Engineer: Which surface of the Mth938 domain-containing protein from Neognathae does this nanobody cover?

The target is: MSSPEIASLSWGQMKVKGCSTTYKDCKVWPGGSRTWDWRETGTNHSPGVQPADLEEVVKKGVKTLVIGRGMSEALQVPQSTVDYLKRNGIDVLVLQTEKAVAEYNALAARGVQVGGVFHSTC

The starting nanobody is: QVQLVESGGGLVQPGGSLRLSCAASGFTDDDDAMTWVRQAPGKGPEWIAVIHQGRPFIRTDSTKGRFTISRDNAKNTLYLQMTSLKPEDTALYYCAKDDYDYSEIEYRGPGTQVTVSS

In silico complex, binder last:
């Protein structure tokens, strides 16, 4: 299963190539994508991304996980969440979302088993 | 509570320019995402542009390069500079304070009408 290309990003809008859904926040993994809904986990901008937000992508067996922390970098990614990924043997990149999408697409184009979670607003 | 009041709309010929203002009263700051939205009769709302922490983001491709969002924090005023106006830009334009993270539009103004016709 290959990691799908993120076809576009603007404030509050993301599209994944081959998928008809327009996402606000998005999870992607080799072979799939879906909405990243913070209400499922109780996540807020602070203290930020929880391991629970990443578990679905981690279970797909990704080697690298890219976190887009917002167009304005308002979403925190606490060290405990980074440590969770490292304990699972996953290389993590935490970036502003435009840069995160660019890096994710570069990795996907090289055939890396890359996943990501992307916050397309603050 | 926040109140938003738009001004600067009107009738303009194609190719013309307008600058819309959105005066905010009550508490707003750089951490609030502020937006311009337009709605033509019989159509759904169209999110044009957002400004957050001084950085603008354009959401609508058809206005990219023609519309510019800005904010004067000292005056608590949001602006939309519109150039190269087209008949398709005819709509009610309103500003909104919108955290955009699983909440509906928190506050919006009543809007200002922009009509582009020859």
């Amino acid at each position: 299963m290959s990691s799908p290309e993120i076809a576009s990003l603007s404030w509050g809008q993301m599209k994944v190539k081959g998928c008809s859904t327009t996402y606000k926040d998005c999870k992607v993994w080799p072979g799939g994508s879906r909405t990243w809904d913070w209400r499922e986990t109780g996540t807020n901008h602070s203290p930020g991304v929880q391991p629970a937000d990443l578990e679905e992508v981690v279970k797909k067996g990704v080697k690298t996980l890219v976190i887009g922390r917002g167009m304005s970098e308002a979403l925190q990614v606490p060290q405990s969440t980074v440590d969770y990924l490292k304990r699972n043997g996953i290389d993590v990149l935490v970036l502003q979302t435009e840069k995160a999408v660019a890096e994710y697409n570069a990795l996907a184009a090289r055939g890396v088993q890359v996943g990501g979670v992307f916050h397309s607003t603050c | 509570q926040v109140q938003l009041v738009e001004s600067g709309g009107g009738l303009v010929q194609p190719g013309g320019s307008l600058r819309l203002s959105c005066a905010a009263s009550g508490f707003t700051d750089d951490d609030d995402a502020m937006t311009w939205v337009r709605q033509a009769p019989g159509k759904g709302p169209e999110w044009i542009a957002v400004i957050h922490q001084g950085r603008p983001f354009i959401r609508t491709d058809s206005t990219k390069g023609r519309f510019t969002i800005s904010r004067d924090n000292a005056k608590n005023t949001l602006y939309l500079q519109m150039t190269s106006l087209k008949p398709e830009d005819t709509a009610l334009y309103y500003c909104a304070k919108d955290d955009y993270d699983y909440s509906e539009i928190e506050y919006r103004g009543p809007g200002t009408q922009v009509t582009v016709s020859s």

Analyst: A patch made largely of loops. CDR2 meets the target's Trp11, Gln13, Met71, Ser72, Glu98 and Cys122, while CDR3 lies around its Lys24, Asp25, Trp38, His45 and Thr121. Numbering is sequential along each chain, with no antibody scheme. The structures and binding outcomes are all computed predictions, not measurements.

Engineer: Each variant builds on the incumbent, the best design so far. What does Ile58→Pro in CDR2 do?

Analyst: It gives a large predicted gain and becomes the incumbent. Isoleucine only grazes target Ser10, and proline has no lasting contact, though binder Ala33 now meets target Trp11. Proline may stiffen the backbone favorably; the contacts alone explain little.

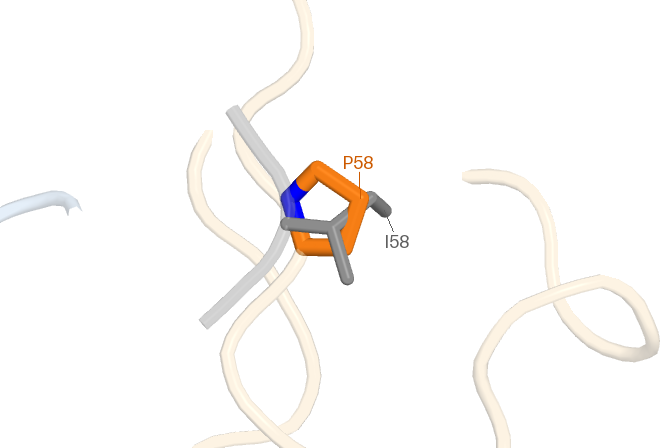
Ile58→Pro, with the old side chain gray and the new orange; target residues, blue in close-ups, are too distant to appear. The close-ups each come from a single predicted structure, whose polar contacts are dashed; the discussion ignores those that don't recur across predictions.

Engineer: And Arg59→Thr next door?

Analyst: Predicted binding is weaker, so arginine stays. It lies against target Trp11 and Gln13 and hydrogen-bonds to the Trp11 backbone, which threonine seems too short to do. The pose also shifts, breaking binder Arg55's salt bridge to target Glu98.

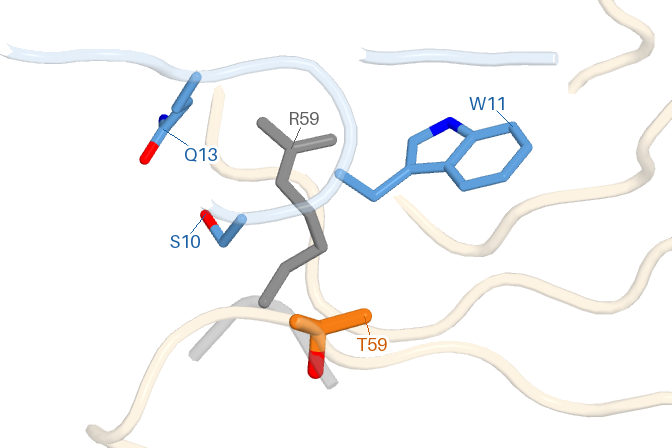
Arg59→Thr beside target Ser10, Trp11 and Gln13.

Engineer: What about Phe57→Val in CDR2 with Tyr102→Val in CDR3?

Analyst: A far poorer predicted binder, and it is dropped. Phe57 rests on target Trp11 and Met71, and Tyr102 on target Trp38 and Arg39. Losing both rings probably costs packing, but the variant cannot be placed reliably.

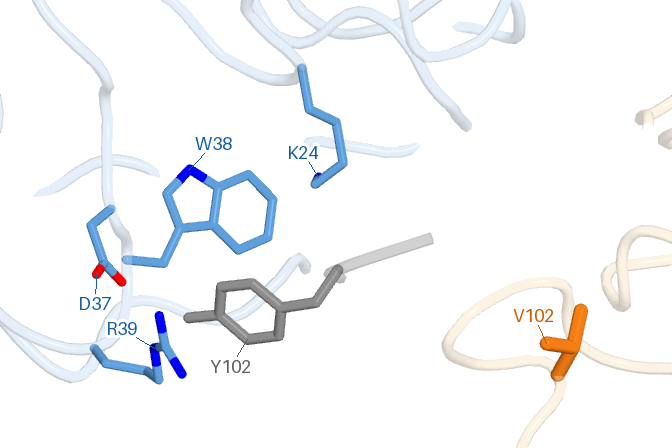
Tyr102→Val overlaid on the earlier pose, near target Lys24, Trp38 and Arg39.

Engineer: Gln53→His in CDR2 with Asp98→Leu in CDR3?

Analyst: Predicted binding is stronger, and both carry forward. Either residue at 53 just brushes target Ser72, while leucine packs against target Trp11, which aspartate hardly reaches. A nonpolar neighbor plausibly suits that ring, but the pose moves and binder Asp101 gains a salt bridge to target Lys24, so credit is uncertain.

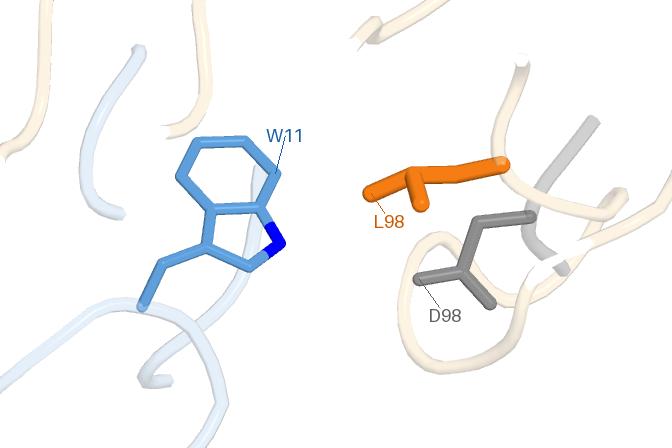
Asp98→Leu beside target Trp11.

Engineer: How does Pro58→Thr fare with Ser103→Gln in CDR3?

Analyst: Predicted binding is about level, so the incumbent stands. Position 58 remains marginal. Glutamine adds a hydrogen bond to target Trp11 and packing there and on Thr121, perhaps offset as binder Asp101 loses its salt bridge and Tyr102 leaves target Trp11.

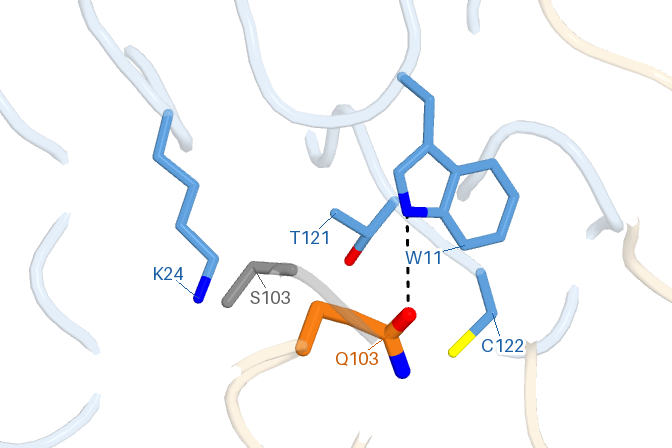
Ser103→Gln among target Trp11, Lys24, Thr121 and Cys122.

Engineer: Suppose Arg59→Thr comes with Leu98→Phe.

Analyst: That is a predicted loss, and neither is kept. Threonine gives up arginine's hydrogen bond to target Gln13, and phenylalanine fails to keep leucine's contact with target Trp11. The shifted pose also lacks the salt bridge to target Lys24.

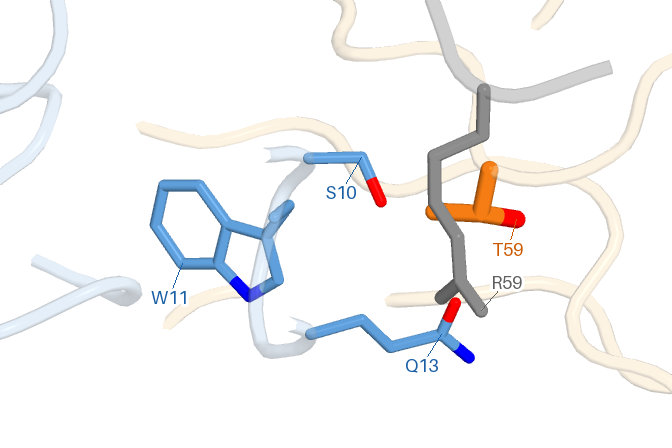
Arg59→Thr with target Ser10, Trp11 and Gln13.

Engineer: Leu98→Ile with Tyr102→Gly?

Analyst: This is a better predicted binder and the new incumbent. Both positions lose packing against target Trp11, though glycine retains the backbone hydrogen bond to it. Binder Ala33, Asp101 and Ser103 gain contacts with target Trp11, Thr121 and Lys24, respectively. Glycine's flexibility may let CDR3 settle more comfortably.

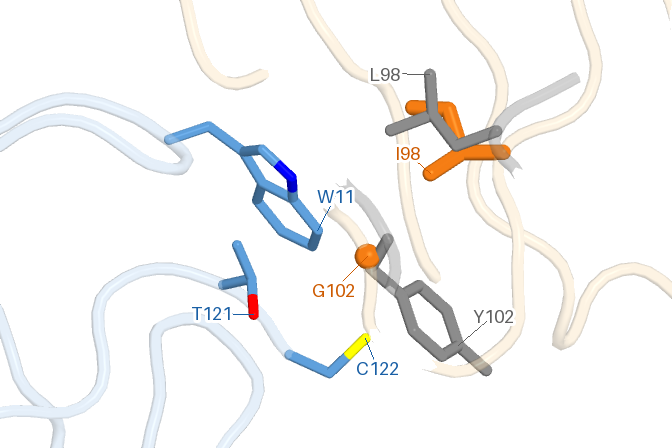
Tyr102→Gly and Leu98→Ile near target Trp11, Thr121 and Cys122.

Engineer: Back in CDR2, what of Arg55→Gly with Phe57→Tyr?

Analyst: Predicted binding is much weaker, so both are discarded. Tyrosine preserves the ring packing and adds a hydrogen bond to the target's Met71 backbone, but glycine removes the salt bridge to target Glu98. That looks the likelier cause, though it isn't isolated.

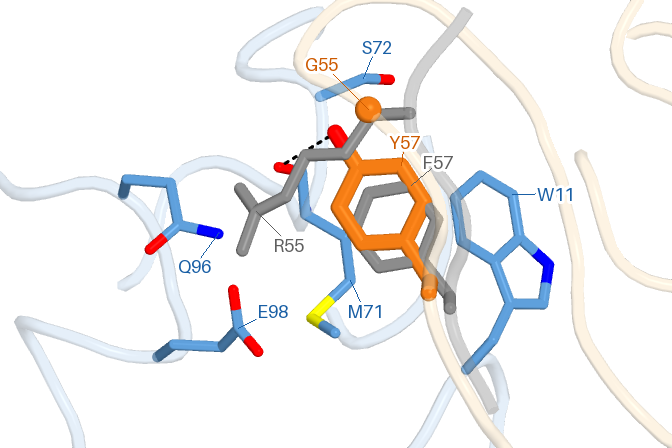
Phe57→Tyr and Arg55→Gly with target Trp11, Met71, Ser72 and Glu98.

Engineer: Phe57→Gly together with Arg59→Trp?

Analyst: A large predicted loss, leaving the incumbent in place. The pair removes the ring lying on target Trp11 and Met71 and the arginine bonded to Trp11's backbone. No trustworthy pose emerges to show what the new tryptophan does.

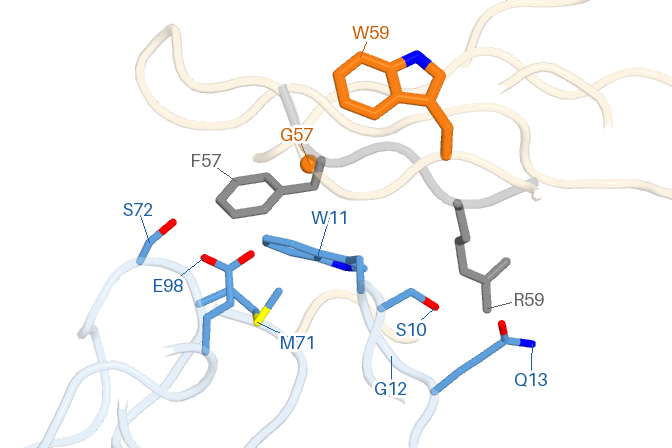
Phe57→Gly and Arg59→Trp overlaid on the earlier pose, near target Trp11, Gln13 and Met71.

Engineer: And Phe57→Ser with Pro58→Leu?

Analyst: The variant is a much poorer predicted binder and is set aside. Serine still touches target Trp11 but loses Met71, while leucine only skims target Ser10 and Trp11. A new hydrogen bond from binder Arg55 to the target's Met71 backbone apparently cannot compensate.

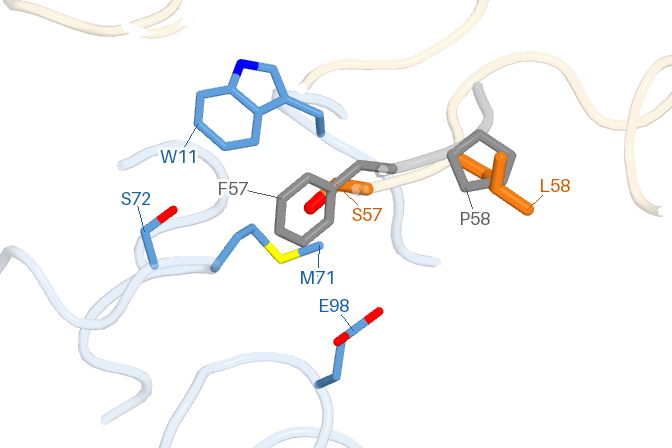
Phe57→Ser and Pro58→Leu near target Trp11 and Met71.

Engineer: What happens with Arg59→His and Ser103→Tyr?

Analyst: Predicted binding hardly changes, and the incumbent stays. Histidine preserves the hydrogen bond to the target's Trp11 backbone, trading Gln13 contact for Ser10. Tyrosine keeps serine's contact with target Lys24 and adds a hydrogen bond to Asp25. Extra contacts need not mean an advantage.

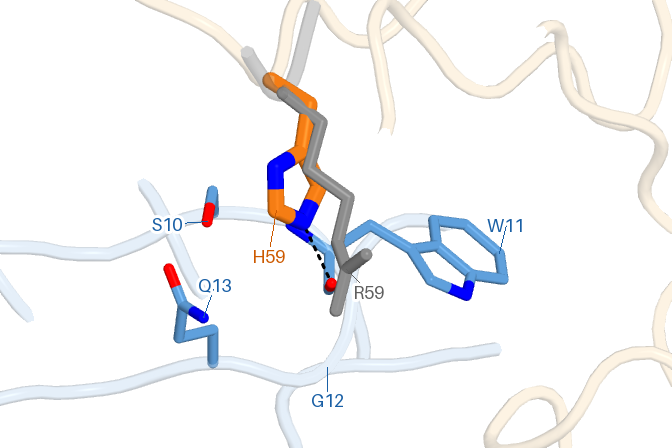
Arg59→His beside target Ser10, Trp11, Gly12 and Gln13.

Engineer: Phe57→Trp alone?

Analyst: It weakens predicted binding and is not kept. Tryptophan still covers target Trp11 and Met71, and also reaches Ser72 and hydrogen-bonds to Glu98. These contacts don't explain the loss; the larger ring may fit less easily.

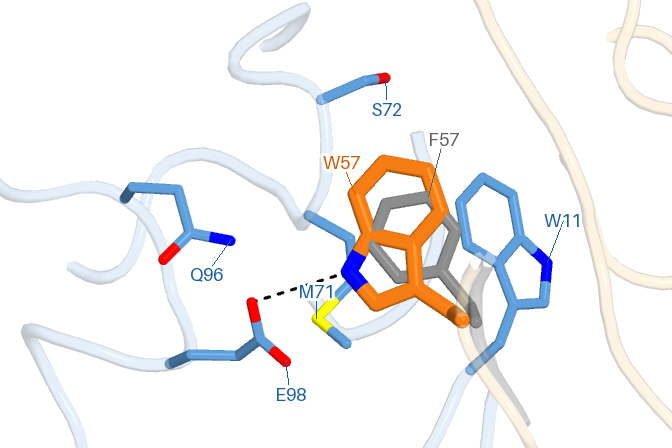
Phe57→Trp among target Trp11, Met71, Ser72 and Glu98.

Engineer: How about Ala33→Phe in CDR1 with Tyr100→Ser in CDR3?

Analyst: The predicted loss is large, so neither carries forward. Phenylalanine extends alanine's packing from target Trp11 to Cys122, while serine loses tyrosine's faint touch on target His45. Binder His52 comes off target Trp11, and Ser103 off target Lys24. Added bulk may displace useful neighbors.

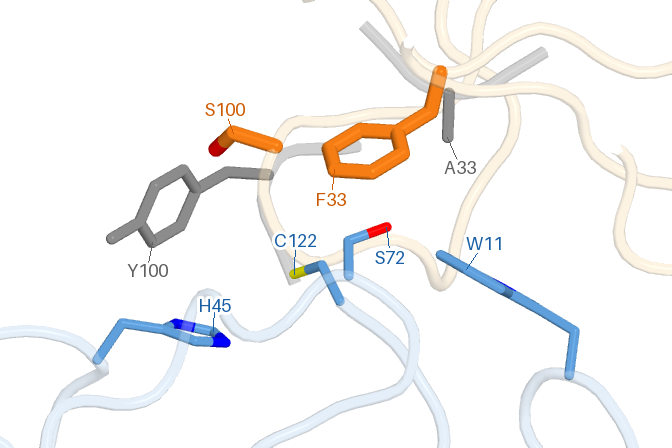
Ala33→Phe and Tyr100→Ser with target Trp11, His45, Ser72 and Cys122.

Engineer: His52→Ile and Phe57→Lys, both in CDR2?

Analyst: Predicted binding is far weaker, and the incumbent holds. His52 ordinarily sits against target Trp11, Ser72 and Cys122 and hydrogen-bonds to Ser72. Isoleucine's side chain cannot make that bond, and lysine brings charge to a nonpolar contact. Either could hurt, but the variant's placement is uncertain.

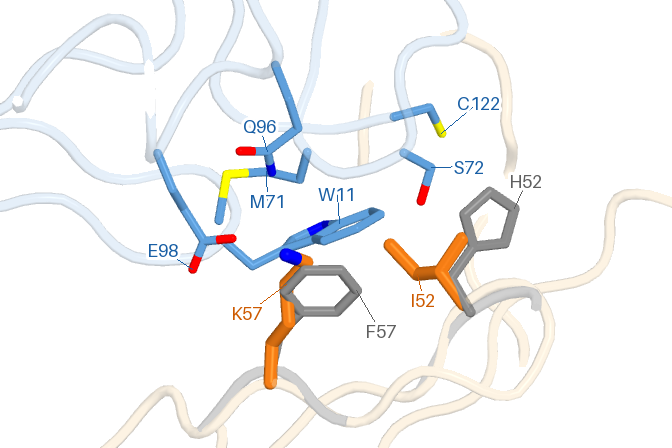
His52→Ile and Phe57→Lys overlaid on the earlier pose, near target Trp11, Met71, Ser72 and Cys122.

Engineer: Phe57→Ser with Arg59→Gln?

Analyst: This far poorer predicted binder is also dropped. Losing the ring against target Met71 and arginine's reach to the target's Trp11 backbone may unseat CDR2, though there is no dependable pose to inspect.

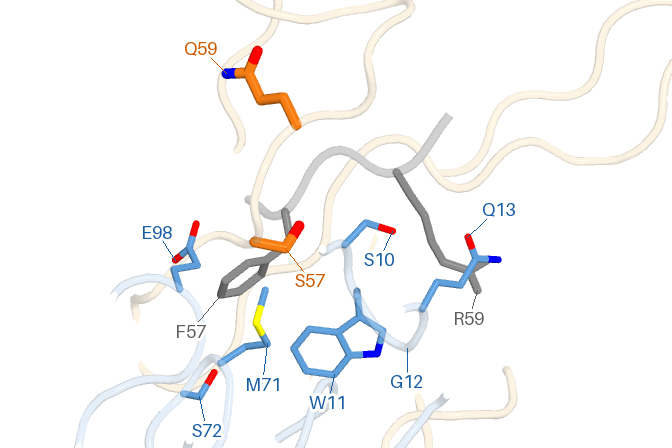
Phe57→Ser and Arg59→Gln with target Trp11, Gln13 and Met71.

Engineer: What about Phe57→Tyr with Ile98→Leu?

Analyst: A predicted gain makes this the incumbent. Tyrosine keeps the packing and hydrogen-bonds to the target's Met71 backbone; leucine brushes target Trp11, where isoleucine has no stable contact. Binder Asp101 gains hydrogen bonds to target His45 and His119, despite nearing the like-charged Asp25. Neither substitution earns sole credit.

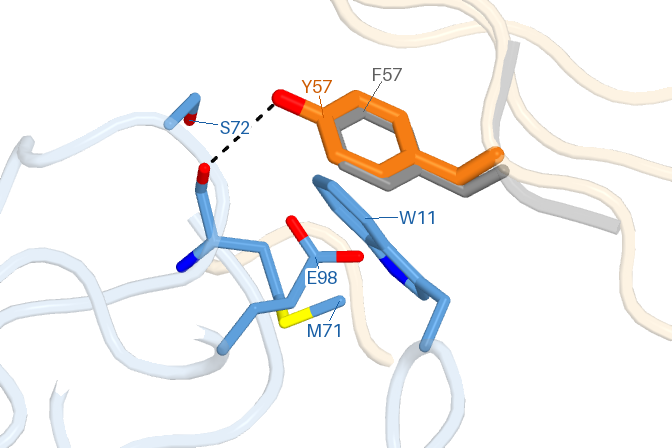
Phe57→Tyr beside target Trp11, Met71, Ser72 and Glu98.

Engineer: Arg55→Lys with Tyr57→Phe?

Analyst: Predicted binding is essentially unchanged, so the incumbent remains. Lysine maintains the salt bridge to target Glu98, suggesting that positive charge is what matters. Phenylalanine keeps the packing without the bond to target Met71, so the hydroxyl appears dispensable here.

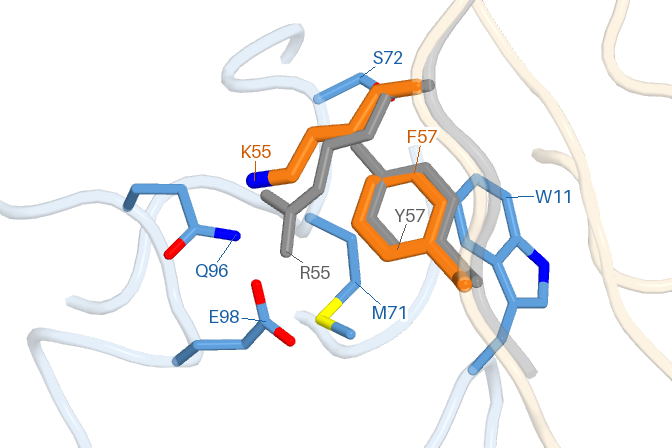
Tyr57→Phe and Arg55→Lys near target Trp11, Met71 and Glu98.

Engineer: Asp29→Phe in CDR1 with His53→Thr?

Analyst: A large predicted loss rules the pair out. Asp29 has no persistent target contact, His53 only grazes target Ser72, and the variant has no reliable pose. The contacts leave this unexplained.

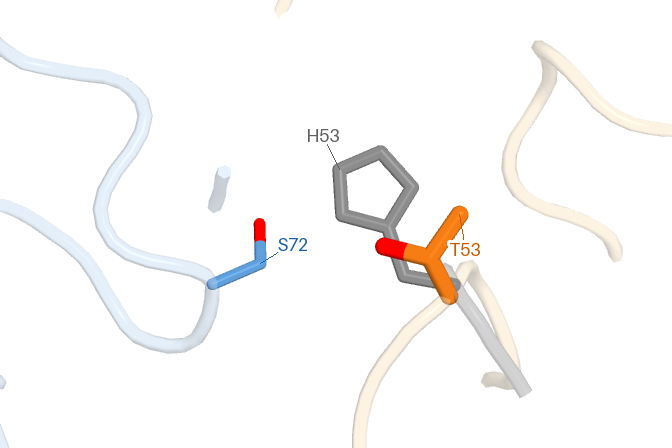
His53→Thr overlaid on the earlier pose, beside target Ser72.

Engineer: And Val50→Ile in CDR2 with Asp101→Gln in CDR3?

Analyst: Predicted binding is much weaker, and neither is adopted. Isoleucine meets target Trp11 as valine does. Glutamine keeps a backbone hydrogen bond to target Thr121 but loses the salt bridge to Lys24 and bonds to His45, His119 and Cys122. That lost network is the likelier cause.

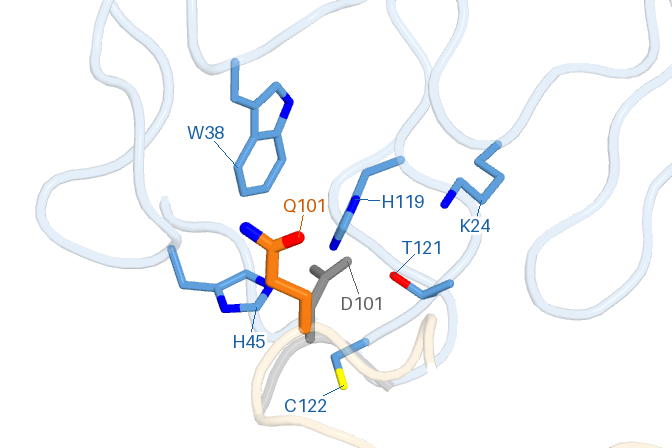
Asp101→Gln among target Lys24, His45, His119, Thr121 and Cys122.

Engineer: Which design ranks highest overall?

Analyst: The one carrying Gln53→His, Phe57→Tyr, Ile58→Pro, Asp98→Leu and Tyr102→Gly. It is a far better predicted binder than the start, with a confidently modeled interface.

Its sequence is: QVQLVESGGGLVQPGGSLRLSCAASGFTDDDDAMTWVRQAPGKGPEWIAVIHHGRPYPRTDSTKGRFTISRDNAKNTLYLQMTSLKPEDTALYYCAKLDYDGSEIEYRGPGTQVTVSS

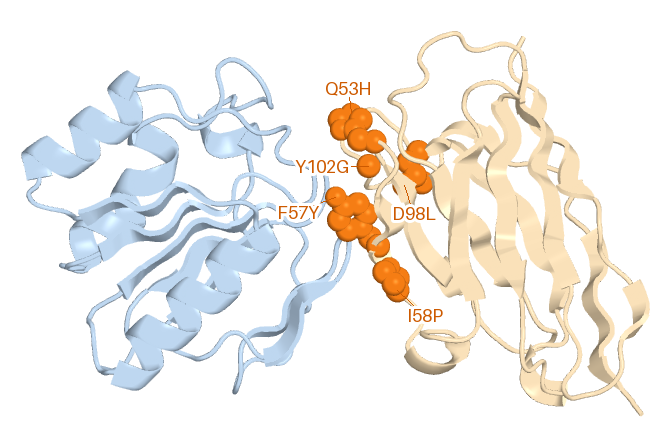
The final complex, with target pale blue, binder pale orange and side chains differing from the start as orange spheres.

Engineer: So what does this target want from a binder?

Analyst: The predictions favor surrounding target Trp11 with binder Val50, His52 and a phenylalanine or tyrosine at 57 that also covers target Met71. Around that core, they favor a positive charge at 55 for target Glu98, arginine or perhaps histidine at 59 for the target's Trp11 backbone, and aspartate at 101 for target Lys24, His45, His119 and Thr121. Proline at 58 is favored over isoleucine, while His53, Leu98 and Gly102 in the binder have support only from paired substitutions.

The predictions disfavor tryptophan at 57 and threonine at 59. Paired substitutions also argue against small or charged residues at 57, bulk at 33, and removing the charge at 55 or 101.